# A minibinder on the loops and helices of a bacterial RNase H domain

The surface covered by this binder lay on a bacterial RNase H type-1 domain-containing protein. It was assembled from loops and neighboring stretches of helix, and it mixed charged, polar and nonpolar side chains.

Target sequence: MRKITVWSDGGARGNPGPAAIGVVIKEDETVLEEISETIGEGTNNIAEYTAVLRGLQVLRLRLGAETKELEVEWKLDSELVERQLAGVYKIKNPGLRDLYLQIQDLRAHFPHLTFIHVRREFNKDADRLVNEALDQ

Starting minibinder, 67 residues long: RSLFEDLYSEEFLRKLKARLAEKGLSMTVDDFYSGLEDGIHAHAKRDPEMARQMMEVMAEVLREMNA

The two are predicted to dock like this:
Amino acid sequence: MRKITVWSDGGARGNPGPAAIGVVIKEDETVLEEISETIGEGTNNIAEYTAVLRGLQVLRLRLGAETKELEVEWKLDSELVERQLAGVYKIKNPGLRDLYLQIQDLRAHFPHLTFIHVRREFNKDADRLVNEALDQ
Amino acid sequence: RSLFEDLYSEEFLRKLKARLAEKGLSMTVDDFYSGLEDGIHAHAKRDPEMARQMMEVMAEVLREMNA
């Protein structure tokens, strides 16, 4: 089974404020994709969820039906978001719930996807991509 | 134990419901978590009074849990 590792981050300047996402997709040591995009005005948590959605969309576009056979480890530095994506914490905010439902639709194509909370120093490349998007 | 483990525990939820009722606040449990998920500082810009009530209730319930 191919193993893909993803790092994602989202952030806003102001909360809410101008927001962006950063995503790094790797297979072993090889970077397959980097995403650095603004997403308009939002909160930090809206940006975090948007990064997950965009990363899954890019993986689906790139790999198609092969995604069912991928082992995907998805790393992000938000405990709340990780626990919510794992189904442990509920989601009540309507904007976050809308993104969550879109993510859940995509997860049907990724039966071996796991979300992992990592410390910020282990998510620096995704953070850099967020800042690069916001600095444009 | 992290702050979020406390805030999303069954004990916190039960005490939150009771506290909101005791105070006669219009804020529902769903309103509380929706605001928490926005970030309290973001919520304070839009609705300073509700943000203040959220912080107050949260602090009171957490103190009760740790008593």

Nothing here was measured in an experiment; all structures and binding effects were computational predictions. Each candidate carried one substitution and was compared with the working design, meaning the best sequence up to that point.

## Acidic side chains on binder helices 1 and 3

The predicted affinity of the E5R variant, set against the starting design, came out behind. The substitution turned a negative side chain on binder helix 1 into a positive one. Neither sequence could be placed reliably on the target, so no particular contact could be blamed, and Glu5 stayed.

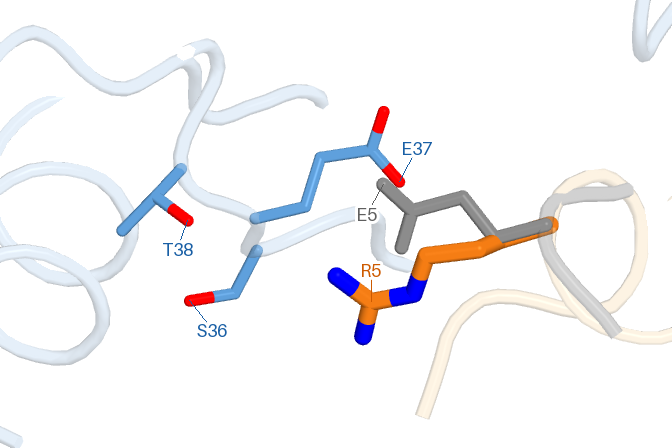
E5R is shown with the old binder laid onto the new pose, the old side chain in gray, the new one in orange, and target Ser36, Glu37 and Thr38 in blue. Dashes in these pictures mark polar contacts in a single prediction; the text follows the consensus of the predictions, so the two can differ.

The candidate carrying D30Q was predicted to underperform the starting design. Glutamine removed the charge of Asp30 on binder helix 3 and lengthened the side chain. The binding arrangement was uncertain both before and after, which left the result without a structural explanation.

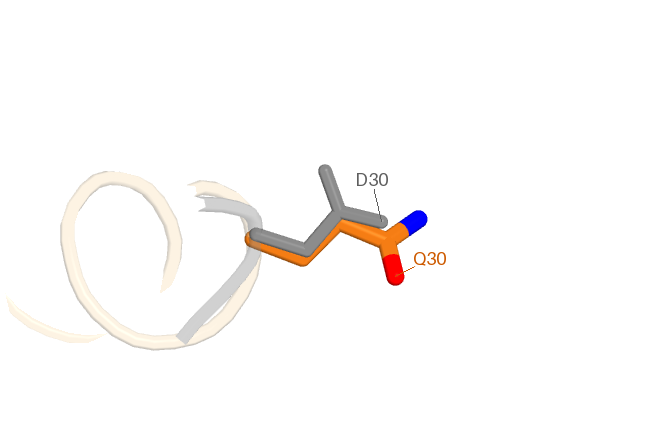
D30Q is shown with the old binder laid onto the new pose and no target residue near enough to draw.

With D30Y swapped in, the design ended up a weaker binder in the calculations. An aromatic ring now stood in place of the acid, and again no trustworthy placement emerged. Since both replacements were neutral, the charge of binder Asp30 may have mattered. The starting sequence remained the working design.

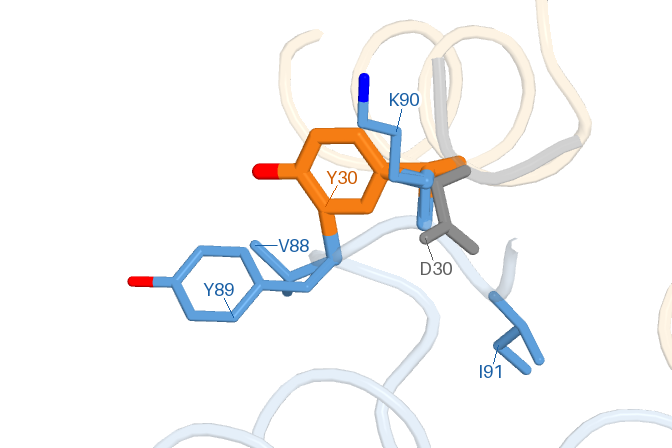
D30Y is shown near target Val88, Tyr89, Lys90 and Ile91, with the old binder laid onto the new pose.

## The surface around target Tyr89 and Lys90

When F4W was applied, binding to the target was expected to strengthen. With Phe4 on helix 1, the binder had lacked a well-defined position, whereas Trp4 rested against target Glu79, Leu80 and Tyr89. The larger indole ring probably covered more of the leucine and tyrosine, along with the nonpolar stem of the glutamate. This candidate became the working design.

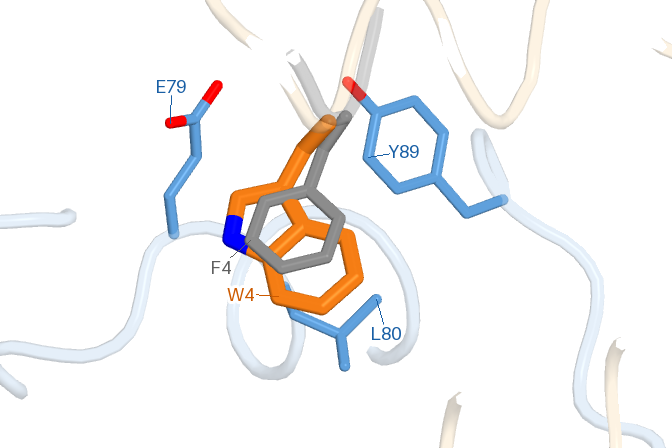
F4W is shown with target Glu79, Leu80 and Tyr89.

In the presence of L13E, predicted binding appeared greatly enhanced. Leu13, on binder helix 2, had only grazed target Lys90, but glutamate formed a salt bridge with it. A main-chain hydrogen bond between binder Ala42 and target Asn15 disappeared, a loss apparently outweighed by giving the lysine an oppositely charged partner. The working design now carried F4W/L13E.

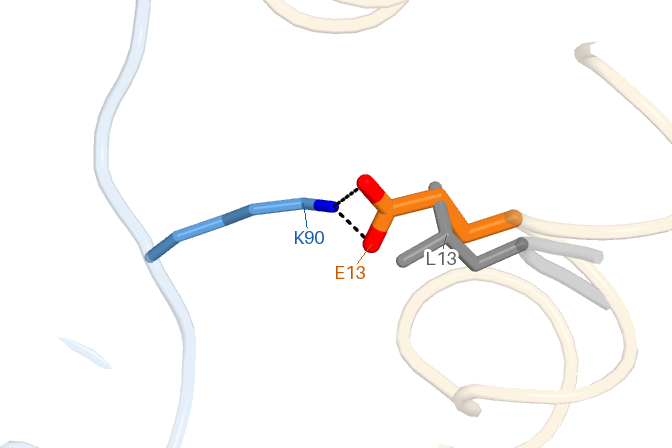
L13E is shown beside target Lys90.

The calculations indicated that Y8F disfavored complex formation relative to the working design. Tyr8, on binder helix 1, lay against target Leu80, Tyr89 and Lys90, and phenylalanine did the same. Elsewhere, however, binder Glu37 lost its hydrogen bond to target Gln84. Because only a hydroxyl had been removed, that group may have helped organize the neighboring polar contacts. Tyr8 was retained.

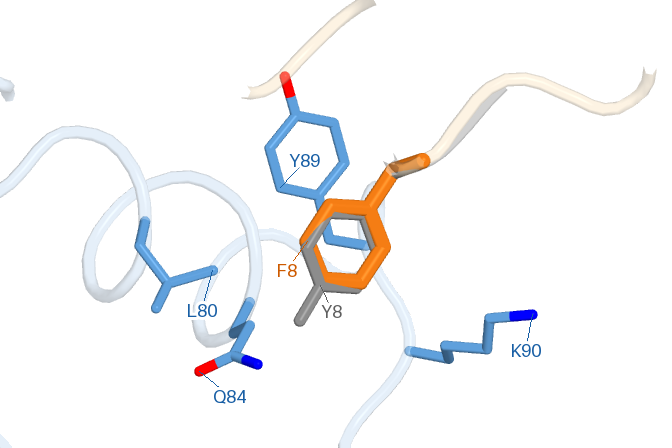
Y8F is shown among target Leu80, Gln84, Tyr89 and Lys90.

The computed affinity of the E13Y variant came out far behind that of the working design. The salt bridge to target Lys90 gave way to a glancing contact. Binder Ala42 regained its main-chain hydrogen bond with target Asn15, and binder Lys45 moved its hydrogen bond from the backbone of target Gly14 to that of Pro16. Neither change seemed to compensate for the missing charge pair.

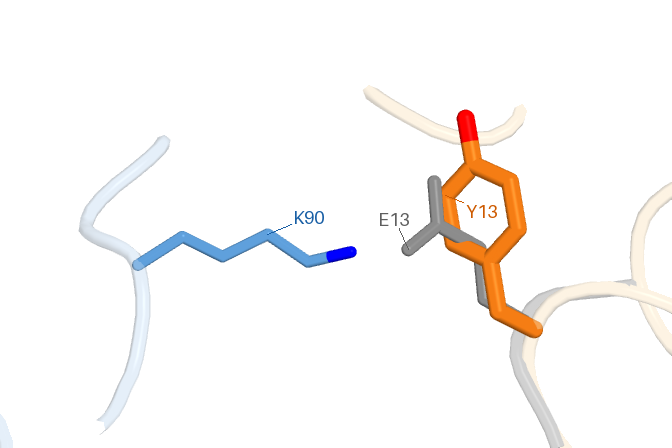
E13Y is shown with target Lys90.

## The target loops bearing Lys90, Lys92 and Asn15

The binder carrying Y33Q underperformed the working design by a wide margin in predicted binding. Tyr33, on binder helix 3, had packed against target Lys90 and Lys92, and with glutamine the complex could no longer be modelled with confidence. Lysine has a long hydrocarbon stem beneath its charged tip, and a broad aromatic face probably suited those stems better than a flexible amide did.

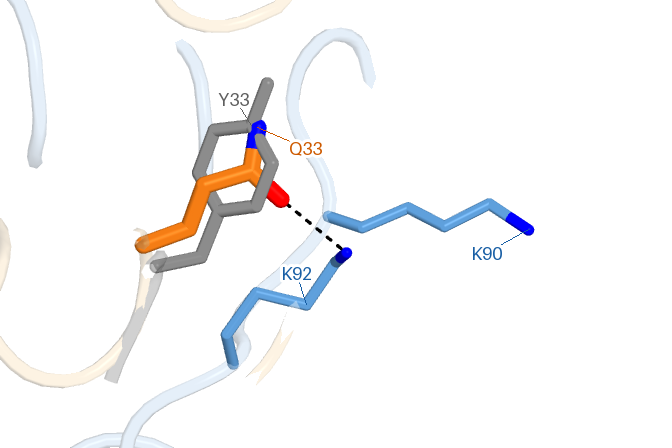
Y33Q is shown with target Lys90 and Lys92.

Swapping in A42Q gave a weaker predicted binder. Ala42, on binder helix 4, sat against target Asn15. Glutamine reached both Asn15 and Pro16, but binder Lys45 lost its hydrogen bond to the backbone of target Gly14. The longer side chain may have disturbed the fit of the helix against this loop, even while touching more of it. Alanine was kept.

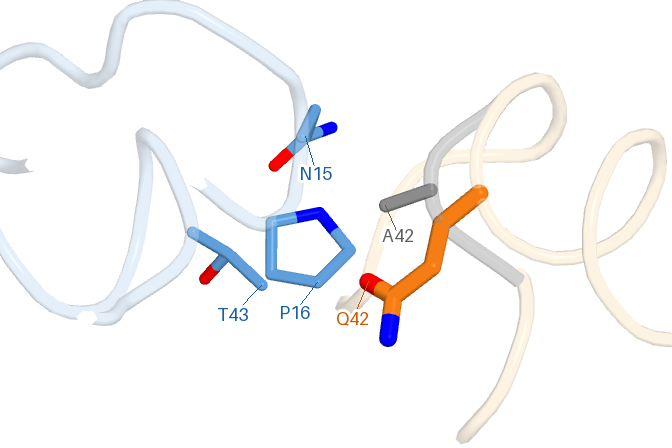
A42Q is shown near target Asn15, Pro16 and Thr43.

When E13Q was applied, binding was expected to weaken sharply. Glutamine still reached target Lys90, through a hydrogen bond in place of the salt bridge, and binder Ser34 gained packing against target Lys92. The comparison was instructive because glutamine has nearly the shape of glutamate without its charge. Together with the leucine and tyrosine results, it pointed to negative charge as the valuable property at binder position 13.

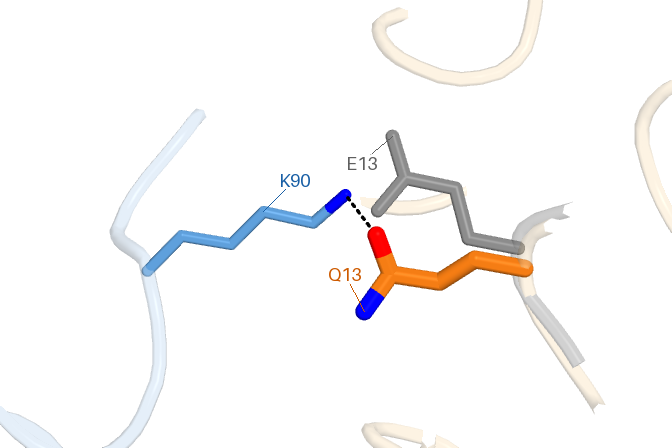
E13Q is shown next to target Lys90.

## Binder helix 1 along target Tyr89

In the presence of Y8I, modelled binding appeared greatly diminished. The ring of binder Tyr8 had spanned target Leu80, Tyr89 and Lys90, whereas the isoleucine candidate had no dependable position on the target. Isoleucine is hydrophobic, but it is shorter and branches close to the backbone. Since phenylalanine had cost less, the reach and flat shape of a ring seemed important here.

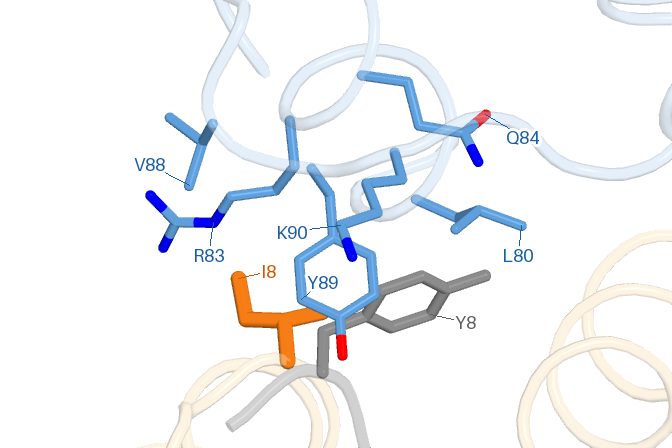
Y8I is shown with target Leu80, Arg83, Gln84, Val88, Tyr89 and Lys90.

The calculations indicated that E5R, now made on the F4W/L13E working design, disfavored complex formation. Binder residue 5 hydrogen-bonded to target Tyr89 through its own backbone, and arginine preserved that bond, so the contacts did not explain the loss. One possibility was that extra positive charge was unwelcome near the target's lysine-bearing loop.

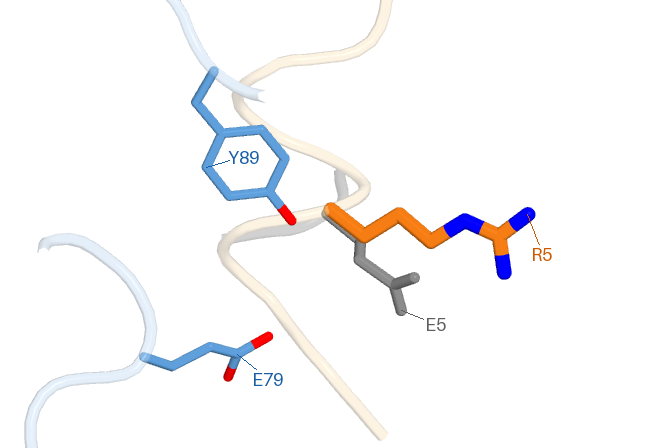
E5R is shown with target Glu79 and Tyr89.

## Binder helix 3 along target Lys92 and Asn93

The predicted affinity of the D38L variant, set against the working design, came out behind. Asp38, on binder helix 3, had hydrogen-bonded to target Asn93, while leucine leaned on target Thr43 instead. Binder Ser34 gained packing against target Lys92 and Asn93 and a hydrogen bond to the latter, but binder Glu37 stopped packing against Asn93. The rearranged contacts apparently did not replace what the aspartate had supplied.

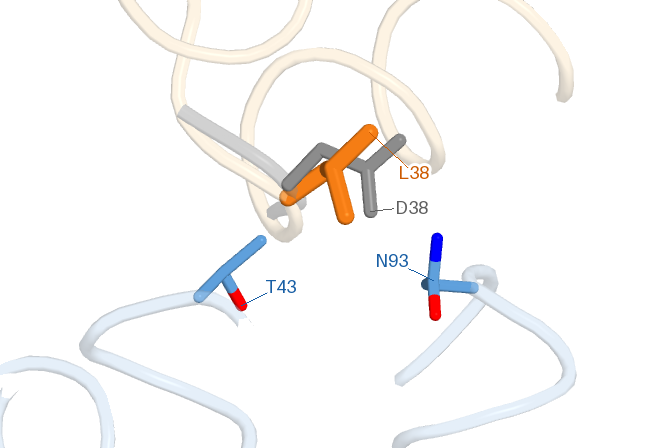
D38L is shown with target Thr43 and Asn93.

The candidate carrying D38N was predicted to bind far less well than the working design, although asparagine kept the hydrogen bond to target Asn93. Binder Ser34 also bonded to Asn93, and binder Ala42 regained its main-chain bond with target Asn15, while binder Lys45 lost its bond to the backbone of target Gly14. Loss of charge could have hurt both replacements of Asp38, but the contacts left unclear why the closer mimic fared worse.

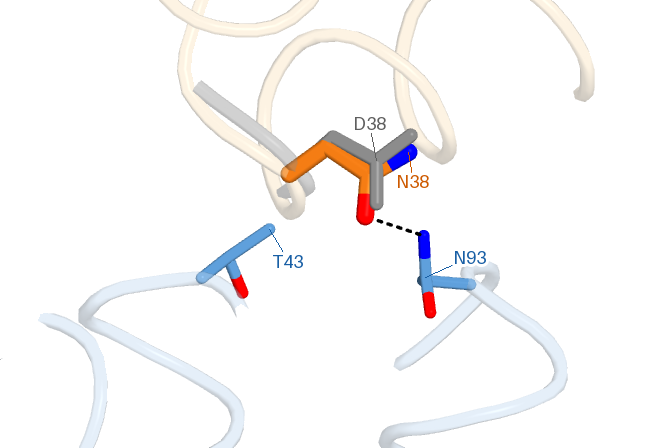
D38N is shown beside target Thr43 and Asn93.

With Y33R swapped in, the design ended up a much weaker binder in the predictions. Where tyrosine had lain against target Lys90 and Lys92, arginine left the binding geometry unresolved. Repulsion from the lysines may have contributed. Neutral glutamine had also been very costly, however, so loss of the ring was the simpler shared explanation.

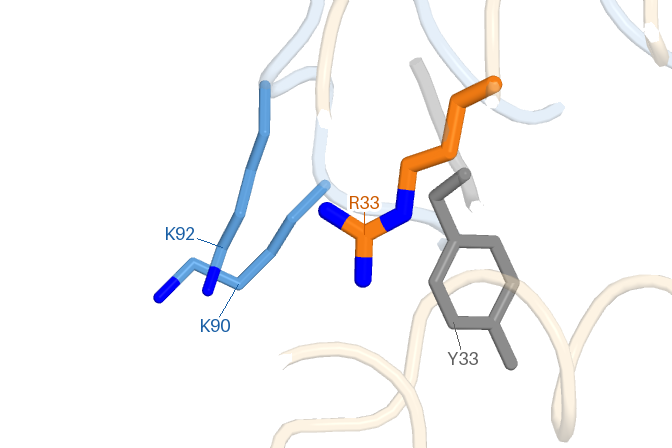
Y33R is shown near target Lys90 and Lys92.

## Binder helix 4 and the surface around target Gln84

When H43V was applied, binding was expected to strengthen. Neither histidine nor valine at this position on binder helix 4 made lasting contact with the target, but nearby residues gained hydrogen bonds. The backbone of binder Asp38 bonded to target Asn15, binder Ala42 paired with Asn15 main chain to main chain, and binder Lys45 reached the backbone of target Pro16. The effect was probably indirect, perhaps through the way helix 4 settled against the rest of the binder. The working design became F4W/L13E/H43V.

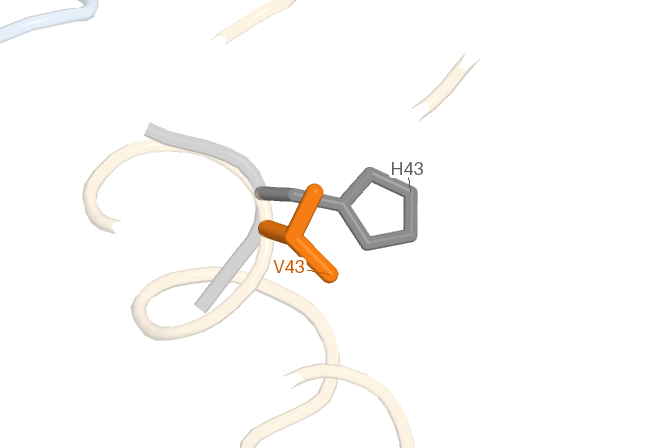
H43V is shown with no target residue close enough to be drawn.

In the presence of E37D, computed binding appeared greatly diminished. Glu37, on binder helix 3, hydrogen-bonded to target Gln84 and to the backbone of Lys92 and Asn93. It also packed against target Ile91 and Asn93, and bonded through its own backbone to target Asn45. Aspartate kept all of these contacts, so the visible differences lay with its neighbors.

Binder Asp38 gave up its hydrogen bonds to target Asn15 and Asn93 for a bond to Thr43 and packing against Asn93. Binder Ala42 lost its main-chain bond with target Asn15, and binder Ser34 came to rest on target Lys92. Aspartate is one methylene shorter than glutamate, and reaching the same partners may have pulled the helix out of its preferred position. Glu37 stayed.

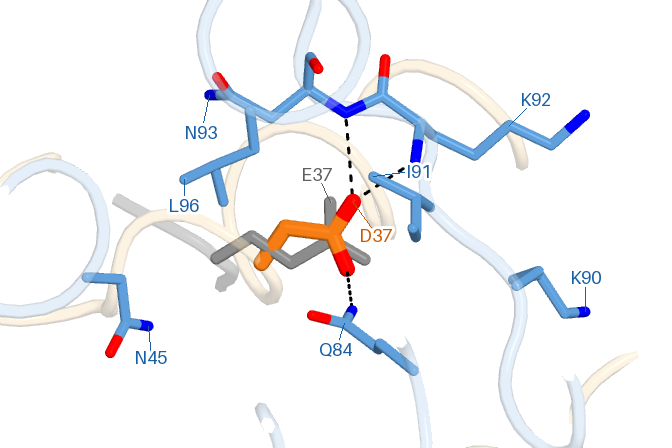
E37D is shown among target Asn45, Gln84, Lys90, Ile91, Lys92, Asn93 and Leu96.

The calculations indicated that Y8I, made this time on F4W/L13E/H43V, strongly disfavored complex formation. Binder Tyr8 had still covered target Leu80, Tyr89 and Lys90, and isoleucine again left the binder's placement in doubt. The improvement from helix 4 evidently did not make the ring on helix 1 dispensable.

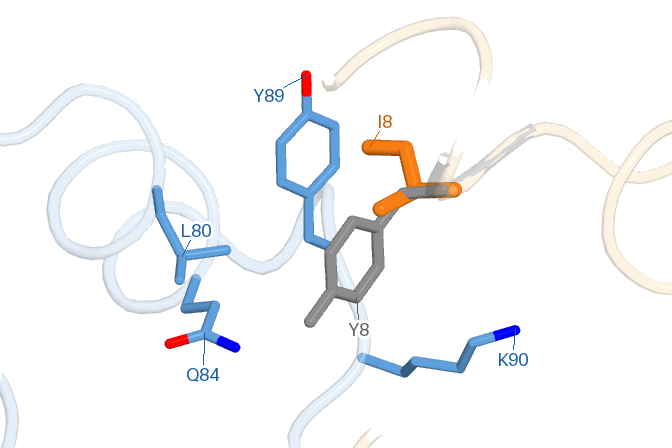
Y8I is shown with target Leu80, Gln84, Tyr89 and Lys90, the variant laid onto the earlier design's pose.

## The interface as a whole

The best design overall carried F4W/L13E/H43V. It was predicted to bind far better than the starting design, and its interface was modelled with confidence.

Final sequence: RSLWEDLYSEEFERKLKARLAEKGLSMTVDDFYSGLEDGIHAVAKRDPEMARQMMEVMAEVLREMNA

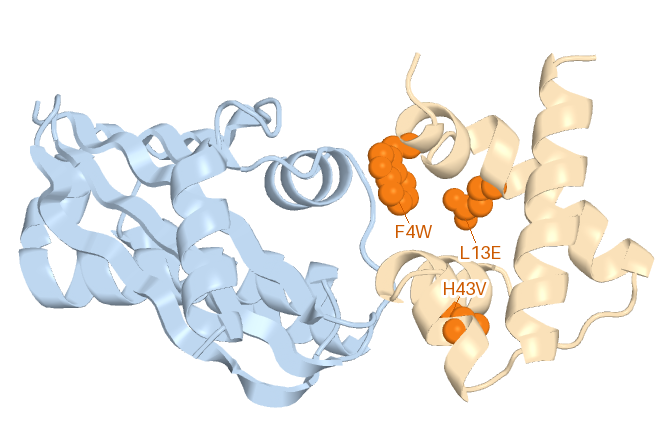
The whole final complex is shown with the target in pale blue, the binder in pale orange, and the side chains that differ from the start as orange spheres.

The predictions favored aromatic rings over the nonpolar parts of this surface. Tryptophan was preferred to phenylalanine at binder position 4, and tyrosine did best at position 8, both lying against target Leu80 and Tyr89. Tyrosine was also favored at binder position 33, against target Lys90 and Lys92.

Around those rings, the predictions favored acids facing the target loop from Lys90 to Asn93. Binder Glu13 paired with target Lys90. Binder Asp30 formed a salt bridge with target Lys92 in the final model, which offered a possible reason for the earlier losses at that position. Binder position 37 called for the full length of glutamate, and position 38 for aspartate beside target Asn93.

Toward the loop holding target Asn15, the preferred binder residues were a small alanine at position 42 and valine at position 43, the latter apparently acting indirectly. Binder Lys45 also met this loop, and binder Ser2 hydrogen-bonded to target Glu79, though neither was varied.

The changes to avoid, according to the predictions, were removing the ring at binder position 8 or 33, neutralizing the interface acids, shortening Glu37, enlarging Ala42 to glutamine, and placing arginine at position 5. Even conservative substitutions such as Y8F, D38N and E37D lowered predicted binding while keeping their own contacts, so each side chain had to be judged together with its neighbors.